# Side-chain preferences at an antibody interface with cytidine deaminase

The target is cytidine deaminase, with the sequence: MTESDRKTPIDALFDAAGSVRERAHAPYSRFRVGAAVIDETGALHTGCNVENAAYPEGICAEAAAIAAMVASGGRRIRAIAVIGSGAAMTTPCGGCRQRIREFADADTRIHLHDPATDSRHSLSLEELLPLAFGPANLKDEIR

The starting binder is an antibody Fv: VH: EVQLQESGTELVKPGASVKISCKASGYTDSDDAMHWVKQRPEQGLEWIGYIRPSNGIKKYNEKFKVKATLTADQSSSTAYMQLNSLTSEDSAVYFCKRDDGRTRYIDYWGQGTTLTVSS VL: DIELTQSPSSLSASLGGKVTITCKASQDIFSIDGWYQHKPGKGPRLLIHYTSKLTPGIPSRFRGSGSGRDYSFSISNLEGGDIATYYCLQVFLVPTFGGGTKLEIK

A model of the two together, with the target as the first chain:
């Protein structure tokens, strides 16, 4: 490995997700999740899970990162990384896969970390949510 | 059909300022970022920055952070780029560029504004 | 900054032939966001997006591929209208363009 190796966009994405994960509010499960999103302009947005004593009112890390993106004017996800705090690879739950779909295409890369092998995985949104319901299902005029 | 209309060709003196406009027509979504790109033969295409007309959020390439000021008027669907303290190195063609918010994989470019900085 | 080294900087080919242009990133990137055709007096035209996806209305004789640091773009069955300068673009962190490839057709 050369000393001239540079930090990659993938490294920056995982670093941001890992850093924000440590800020999670997870007193009930103690399972912290961080997410980082790169939007269509290259801007980076982060979010972590925010649990609620009324469990259905919790917010997943992916939803929080997407909300930050939209609030800043971003409208498309070019890439997203999700990092949990458990021993198994954390993937987006089904609901968050659908939330990602709203701002992404079938081949958008979802970046995950497997702590058991200390390895990174890149999966398409289609692999995680095949035949997804998306904006095209509601827009007859899109050609 | 979405079109981007840039202001006309400019001939200016060193040290002056210029403001280039880019008006979107046929456009139905004001949330798309308007990007600006500089073209010179030896340097190719360089990204200057973007502005989102709907909320005024902007980002600059550090190389252009002092040189360029991006503004927008959402109500007229027009974005502006002001270039200050002009030198001959600012002589270039400047493009505005915008993505199609409805289709995510189409973009639109203006025809370019030729700026010549000459004494 | 991520540099995109585009090769060759110029090339000459025959009508009906095939050319390949490469774009090498200085570090891993997620994709080449776009391959653009640029003719004097006009704005650039997006041909391929997200490494390999053909823009609507663009003929399939234009192709893109690649991953990591190594990306390529090809034009088959060259036509006179293909005389142009071609650029690759990536948009992660700070958007950057390749240096361009000027295509001549004999």
């Amino acid at each position: 490995m050369t000393e001239s190796d540079r930090k990659t966009p993938i490294d920056a994405l995982f670093d941001a997700a890992g850093s924000v994960r440590e800020r999670a509010h997870a007193p009930y499960s103690r399972f912290r999740v961080g997410a980082a999103v790169i939007d269509e302009t290259g801007a980076l947005h982060t979010g972590c899970n925010v649990e609620n004593a009324a469990y259905p009112e919790g917010i997943c890390a992916e939803a929080a990162a997407i909300a930050a993106m939209v609030a800043s004017g971003g409208r498309r996800i070019r890439a997203i990384a999700v990092i949990g705090s458990g021993a198994a690879m954390t993937t987006p739950c089904g609901g968050c896969r659908q939330r990602i779909r709203e701002f992404a295409d079938a081949d958008t890369r979802i970046h995950l970390h497997d702590p058991a092998t200390d390895s990174r995985h890149s999966l398409s949104l289609e692999e995680l949510l095949p035949l997804a319901f998306g904006p095209a299902n509601l827009k007859d005029e899109i050609r | 059909e979405v079109q981007l209309q840039e202001s006309g060709t400019e001939l200016v003196k060193p040290g002056a300022s210029v403001k280039i406009s880019c008006k979107a027509s046929g456009y139905t979504d004001s949330d798309d970022a308007m990007h600006w790109v500089k073209q010179r033969p030896e340097q190719g295409l360089e990204w200057i920055g973007y502005i989102r007309p709907s909320n005024g959020i902007k980002k600059y390439n550090e190389k252009f952070k002092v040189k360029a000021t991006l503004t927008a008027d959402q109500s007229s669907s027009t974005a502006y780029m002001q270039l200050n303290s002009l030198t001959s190195e600012d002589s270039a063609v400047y493009f505005c560029k915008r993505d199609d918010g409805r289709t995510r994989y189409i973009d639109y470019w203006g025809q370019g504004t030729t700026l010549t900085v000459s004494s | 900054d991520i540099e995109l080294t585009q090769s060759p900087s110029s090339l000459s080919a025959s009508l009906g032939g095939k050319v390949t242009i490469t774009c090498k990133a200085s570090q891993d990137i997620f994709s080449i966001d776009g391959w653009y055709q640029h003719k004097p007096g006009k704005g650039p035209r997006l041909l391929i997006h997200y490494t390999s996806k053909l823009t609507p209305g663009i003929p399939s004789r234009f192709r893109g591929s690649g991953s990591g640091r190594d990306y390529s773009f090809s034009i088959s069955n060259l036509e006179g209208g293909d005389i142009a300068t071609y650029y690759c673009l990536q948009v992660f962190l700070v958007p950057t363009f390749g240096g361009g490839t000027k295509l001549e057709i004999k």

Numbering is sequential along each chain, and residues without a heavy-chain or light-chain label belong to the target. The site comprises a hydrophobic patch (Pro9, Ile10, Leu13, Ile38, Ala79), an acidic turn from Asp39 to Gly42, and a basic stretch carrying Arg75, Arg76 and Arg78, with Arg109 and His111 on a nearby strand. All structures and outcomes are computed, not measured by experiment. Each mutant is built on and compared with the best design so far, the incumbent.

## 1. Light-chain Phe30 to Asp

Light-chain Phe30, in CDR-L1, lies against the hydrophobic patch and His111. With Asp in its place, the Fv is predicted to bind far more tightly than the starting design.

The aspartate gives up the patch, forms a salt bridge with Arg78, hydrogen-bonds to His111 and touches Arg109. A carboxylate probably suits these basic and polar neighbours better than a ring does. This mutant becomes the incumbent.

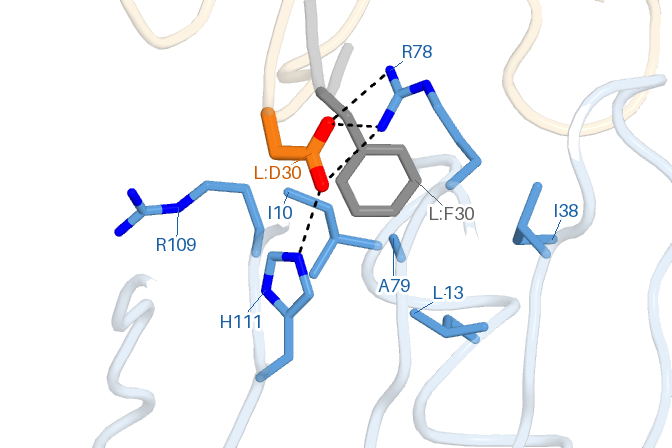
Light-chain Phe30 (gray) to Asp (orange), with target residues including Ile10, Arg78, Arg109 and His111 in blue. Here and below, any dashes link polar atoms that lie close in one sampled model; some don't hold up in repeat predictions, and the text doesn't count them.

## 2. Heavy-chain Tyr50 to Ser and light-chain Leu93 to Met

Heavy-chain Tyr50 rests on Thr41, while light-chain Leu93 contacts Pro9 and Ile38 and shares a backbone hydrogen bond with Gly42. When they are changed to Ser and Met, predicted affinity falls.

The serine makes no lasting contact. The methionine reaches Ala12 and Leu44 as well, but loses the Gly42 bond. Either mutation could be responsible, and neither is kept.

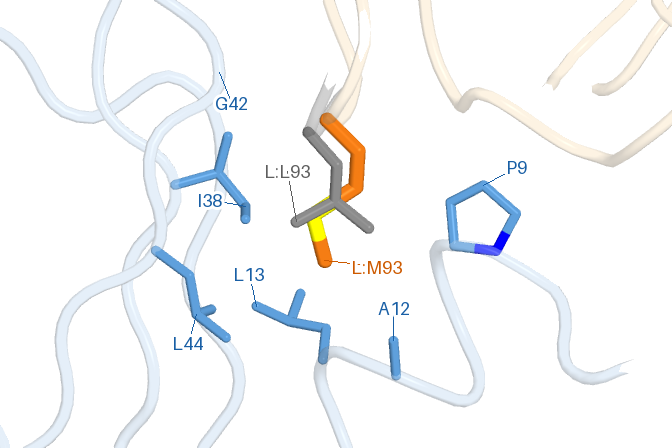
Light-chain Leu93 to Met, with target Pro9, Ala12, Ile38, Gly42 and Leu44.

## 3. Light-chain Leu93 to Val

Here light-chain Leu93, the CDR-L3 partner of Pro9, Ile38 and Gly42, changes alone. In terms of modelled binding, Val makes the mutant inferior to the incumbent.

Only the Pro9 contact survives. The shorter, β-branched side chain probably cannot reach Ile38, and, as with methionine, the Gly42 bond disappears. Leucine stays.

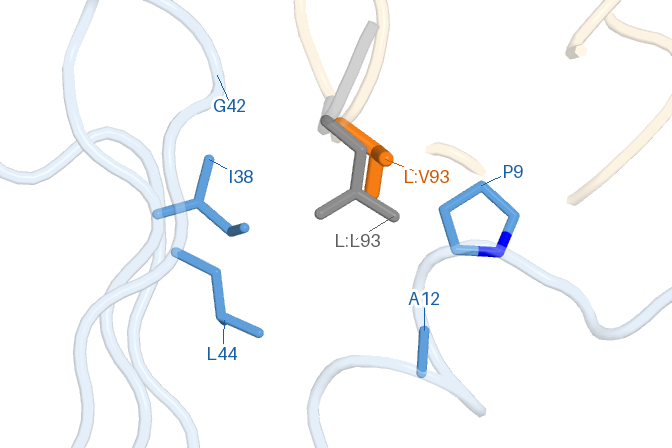
Light-chain Leu93 to Val, with target Pro9, Ile38 and Gly42.

## 4. Heavy-chain Asp99 to Gln and Arg104 to Pro

In CDR-H3, heavy-chain Asp99 only grazes Glu40 and Arg76, while heavy-chain Arg104 pairs with Asp105 but lies against the positively charged Arg76. With Gln and Pro tried together, binding rises, according to the model.

The glutamine contacts Glu40 and hydrogen-bonds to its backbone, and the proline rests on Arg76. Heavy-chain Asn55 and Lys59 gain bonds to the target backbone, and heavy-chain Asp31 replaces two neighbouring aspartates as the salt-bridge partner of Arg75. Relief of like-charge repulsion plausibly contributes, although the two mutations cannot be credited separately. Both are carried forward.

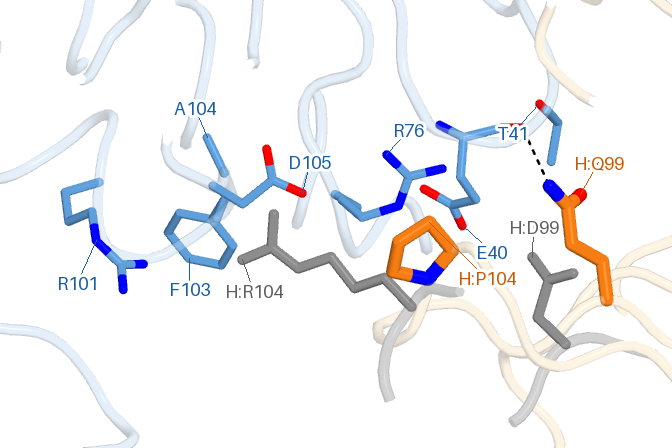
Heavy-chain Asp99 to Gln and Arg104 to Pro, with target Glu40, Arg76 and Asp105.

## 5. Heavy-chain Asp31 to Glu

Heavy-chain Asp31, in CDR-H1, lies against Arg75 and forms a salt bridge with it. Lengthening it to Glu is expected to weaken binding.

The glutamate still touches Arg75, without the salt bridge, and heavy-chain Lys59 loses its bond to Gly42. Since the charge is unchanged, the extra methylene may be hard to accommodate. The incumbent stands.

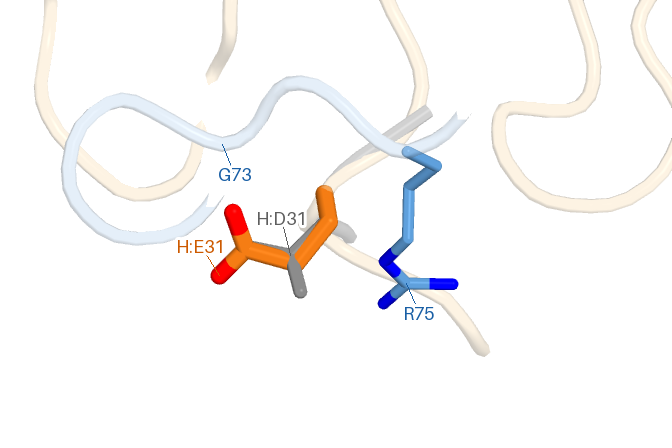
Heavy-chain Asp31 to Glu, with target Gly73 and Arg75.

## 6. Heavy-chain Arg52 to Asn and Pro104 to Trp

Heavy-chain Arg52, in CDR-H2, forms salt bridges with Asp39 and Glu40 and hydrogen-bonds to the Gly73 backbone, while heavy-chain Pro104 contacts Arg76. The variant with Asn and Trp is predicted to bind far less strongly and is discarded.

It cannot be placed reliably on the target, so its contacts are unknown. Asparagine lacks the charge and reach of arginine, and tryptophan may crowd Arg76; either could explain the loss.

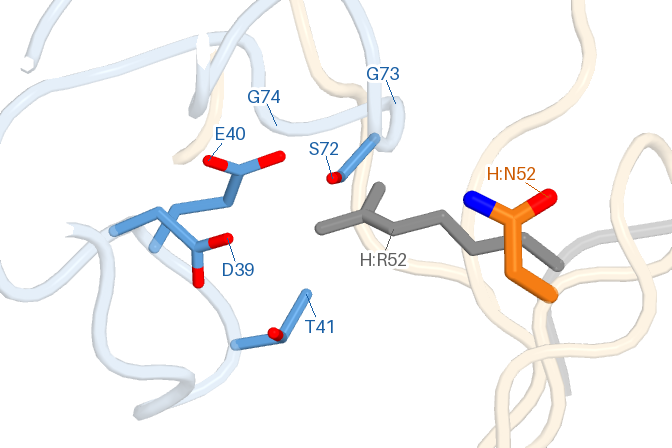
Heavy-chain Arg52 to Asn, with target Asp39, Glu40 and Gly73.

## 7. Light-chain Val91 to Asn

Light-chain Val91, in CDR-L3, leans on Arg78. When Asn is evaluated here, the resulting binder is computed to be about as tight as the incumbent.

The amide hydrogen-bonds to the Glu40 backbone, but light-chain Phe92 loses Ala79 and light-chain Leu93 loses its Gly42 bond. Gain and losses may cancel, and valine is retained.

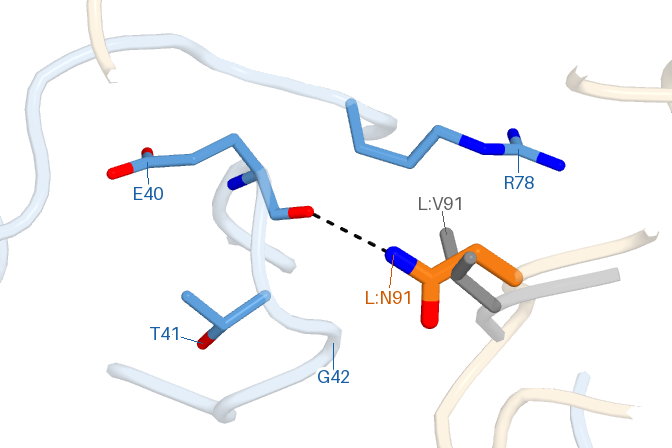
Light-chain Val91 to Asn, with target Glu40, Gly42 and Arg78.

## 8. Heavy-chain Ile57 to Leu and light-chain Asp33 to Val

Heavy-chain Ile57 touches Ser72, and light-chain Asp33 forms a salt bridge with Arg78. The binder is modified to carry Leu and Val, and its predicted affinity falls steeply.

The leucine still touches Ser72, but the valine finds no stable partner. Arg78 also loses its salt bridge with light-chain Asp30 and its bond to the backbone of light-chain Ser31. Disruption of this network is the likelier cause, though the leucine may contribute. Both mutations are dropped.

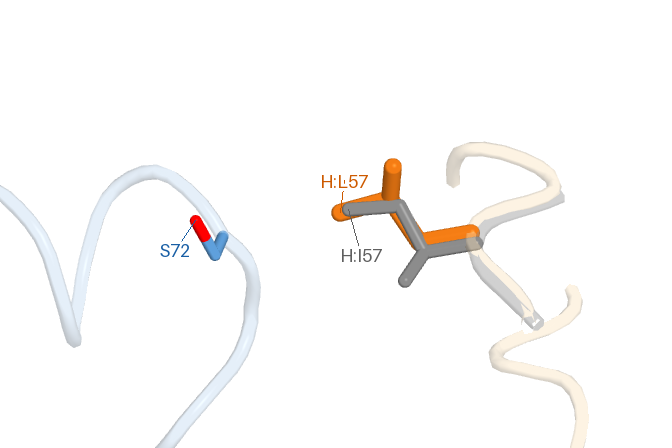
Heavy-chain Ile57 to Leu, with target Ser72.

## 9. Light-chain Ser31 to Leu

Light-chain Ser31, in CDR-L1, engages Arg78 only through a backbone hydrogen bond. For predicted binding, Leu makes the mutant superior to the incumbent.

The leucine keeps that bond and adds side-chain packing against Arg78, while the backbones of heavy-chain Asp100 and Gly101 gain bonds to Arg76. These additions apparently outweigh the losses, which include the salt bridge from light-chain Asp30 to Arg78. Although charged, arginine has an aliphatic stem that a nonpolar neighbour can cover. This mutant becomes the incumbent.

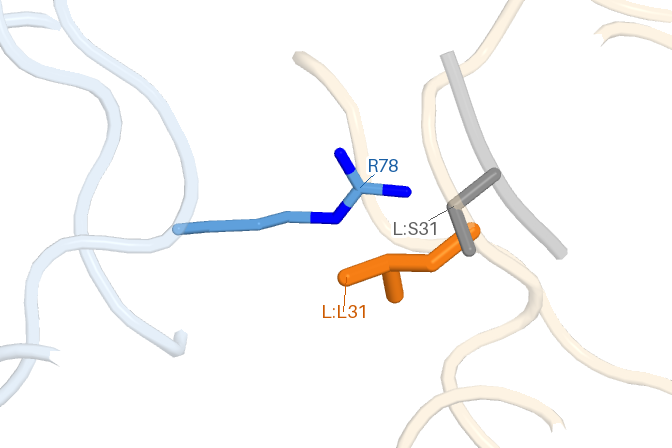
Light-chain Ser31 to Leu, with target Arg78.

## 10. Heavy-chain Gly101 to Ser

Heavy-chain Gly101, in CDR-H3, hydrogen-bonds to Arg76 through its backbone. When Ser is tried, binding holds roughly steady in the model.

The serine preserves the bond and touches Arg75, while light-chain contacts with Asp105 and Ala79 lapse. A small neutral side chain seems to fit without net benefit, and glycine stays.

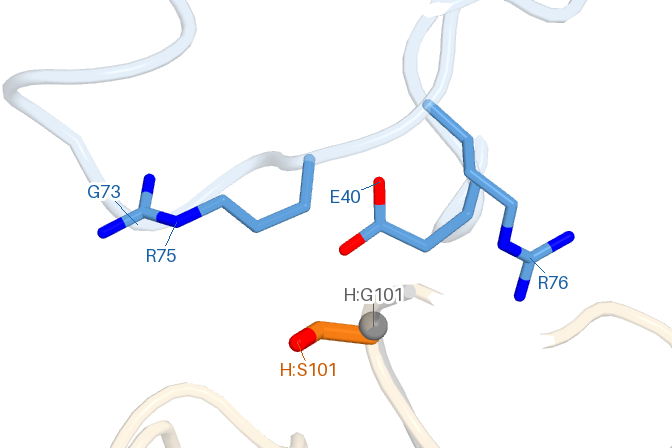
Heavy-chain Gly101 to Ser, with target Glu40, Arg75 and Arg76.

## 11. Heavy-chain Ile57 to Leu and Gly101 to Glu

Heavy-chain Ile57 sits against Ser72, and heavy-chain Gly101 bonds to Arg76. Replacing them with Leu and Glu is expected to weaken binding greatly.

The leucine keeps its contact. The glutamate pairs with Arg75 but comes close to the acidic Glu40, and heavy-chain residues 99 to 101 lose their hydrogen bonds to Glu40 and Arg76. Repulsion may displace the loop. However, both mutants containing this leucine fare much worse, so it remains suspect. Neither mutation is kept.

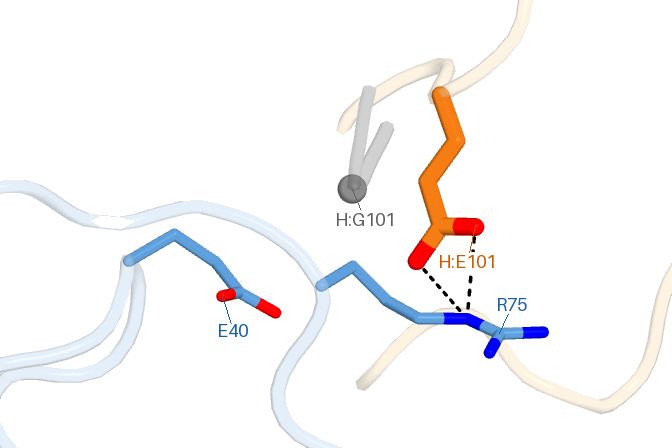
Heavy-chain Gly101 to Glu, with target Glu40 and Arg75 and the previous binder superposed on the new pose.

## 12. Light-chain Asp30 to Val

Light-chain Asp30 now touches Arg109 and hydrogen-bonds to His111. The Val variant is predicted to bind less strongly.

Valine contacts Ile10, Arg109 and His111, but its side chain cannot form the hydrogen bond. Together with the phenylalanine result, this suggests that polar complementarity matters more here than hydrophobic contact. Aspartate stays.

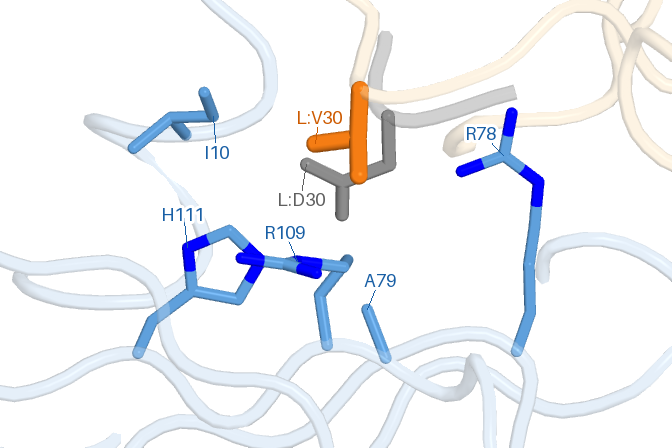
Light-chain Asp30 to Val, with target Ile10, Arg109 and His111.

## 13. Light-chain Phe92 to Glu

Light-chain Phe92, in CDR-L3, spans the hydrophobic patch and touches Arg78. With Glu in its place, the Fv is modelled as a looser binder than the incumbent.

The glutamate gains a salt bridge with Arg78 but loses Ile10, Leu13 and Ala79. Another charge partner for that arginine probably cannot repay the lost nonpolar packing. Phenylalanine is retained.

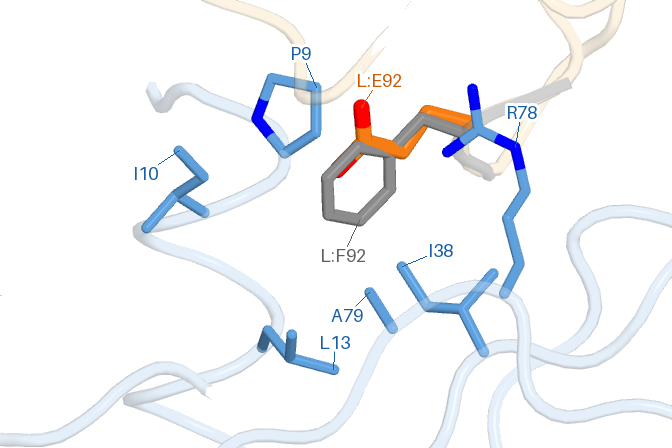
Light-chain Phe92 to Glu, with target Pro9, Ile10, Leu13, Ile38, Arg78 and Ala79.

## 14. Heavy-chain Gly101 to Ser and Thr103 to Ser

Heavy-chain Gly101 and Thr103 both hydrogen-bond to Arg76 through their backbones. When both become Ser, predicted affinity holds about steady.

The first serine again keeps its bond and touches Arg75, while the second only brushes Arg76. As the first mutation is neutral alone, the threonine appears to matter little. The incumbent is unchanged.

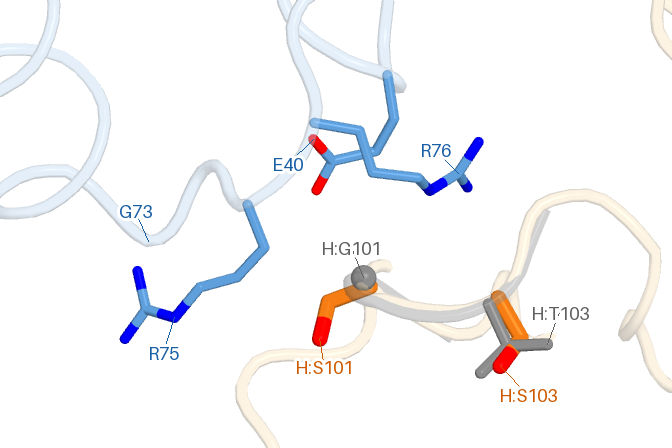
Heavy-chain Gly101 to Ser and Thr103 to Ser, with target Arg75 and Arg76.

## 15. Heavy-chain Asp31 to Ser

Heavy-chain Asp31 contacts Gly73 and pairs with Arg75. In terms of computed binding, Ser leaves the mutant on par with the incumbent, and it is not adopted.

The serine makes only glancing contact with either residue. The salt bridge therefore seems dispensable, which points to size as the earlier difficulty with glutamate.

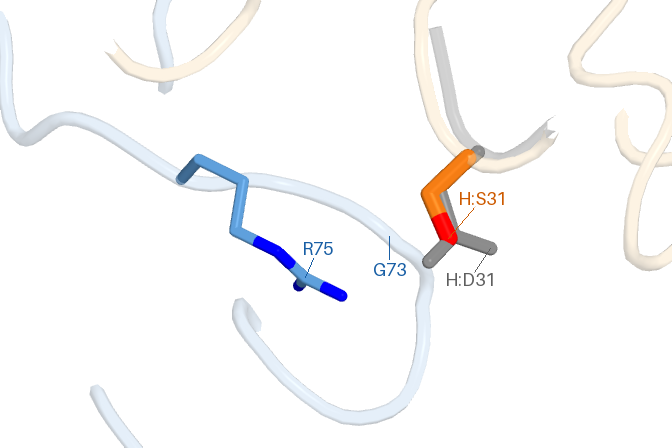
Heavy-chain Asp31 to Ser, with target Gly73 and Arg75.

## What the target asks of a binder

The best design overall is mutant 9: VH: EVQLQESGTELVKPGASVKISCKASGYTDSDDAMHWVKQRPEQGLEWIGYIRPSNGIKKYNEKFKVKATLTADQSSSTAYMQLNSLTSEDSAVYFCKRQDGRTPYIDYWGQGTTLTVSS VL: DIELTQSPSSLSASLGGKVTITCKASQDIDLIDGWYQHKPGKGPRLLIHYTSKLTPGIPSRFRGSGSGRDYSFSISNLEGGDIATYYCLQVFLVPTFGGGTKLEIK

It carries light-chain Phe30 to Asp and Ser31 to Leu, and heavy-chain Asp99 to Gln and Arg104 to Pro. It is predicted to bind far better than the starting Fv, through a confidently modelled interface.

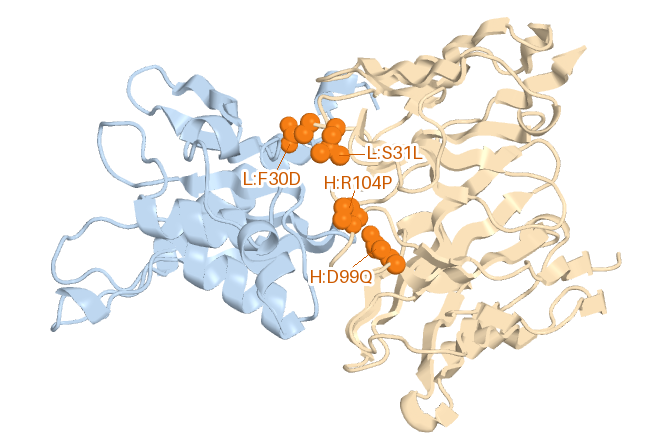
The final complex, with the target in pale blue, the binder in pale orange and the mutated side chains as orange spheres.

On the light chain, the predictions favor surrounding the target's Arg78 with both charge and packing, supplied by light-chain Asp33 and Leu31. They also favor a carboxylate at light-chain position 30, facing the target's Arg109 and His111. The hydrophobic patch is best served by light-chain Phe92 and Leu93, where a charged and a shorter replacement, respectively, do worse.

On the heavy chain, the favored arrangement holds the acidic turn with heavy-chain Arg52, Tyr50 and Gln99, and meets the target's Arg76 with the CDR-H3 backbone and the uncharged heavy-chain Pro104. These preferences, like that for light-chain Asp33, rest on paired mutations. Serine is tolerated at heavy-chain positions 31, 101 and 103.

The predictions argue against stripping partners from Arg78 or the acidic turn, lengthening heavy-chain Asp31, and placing a carboxylate beside the target's Glu40. They favor a new charge only where the surrounding residues also suit it.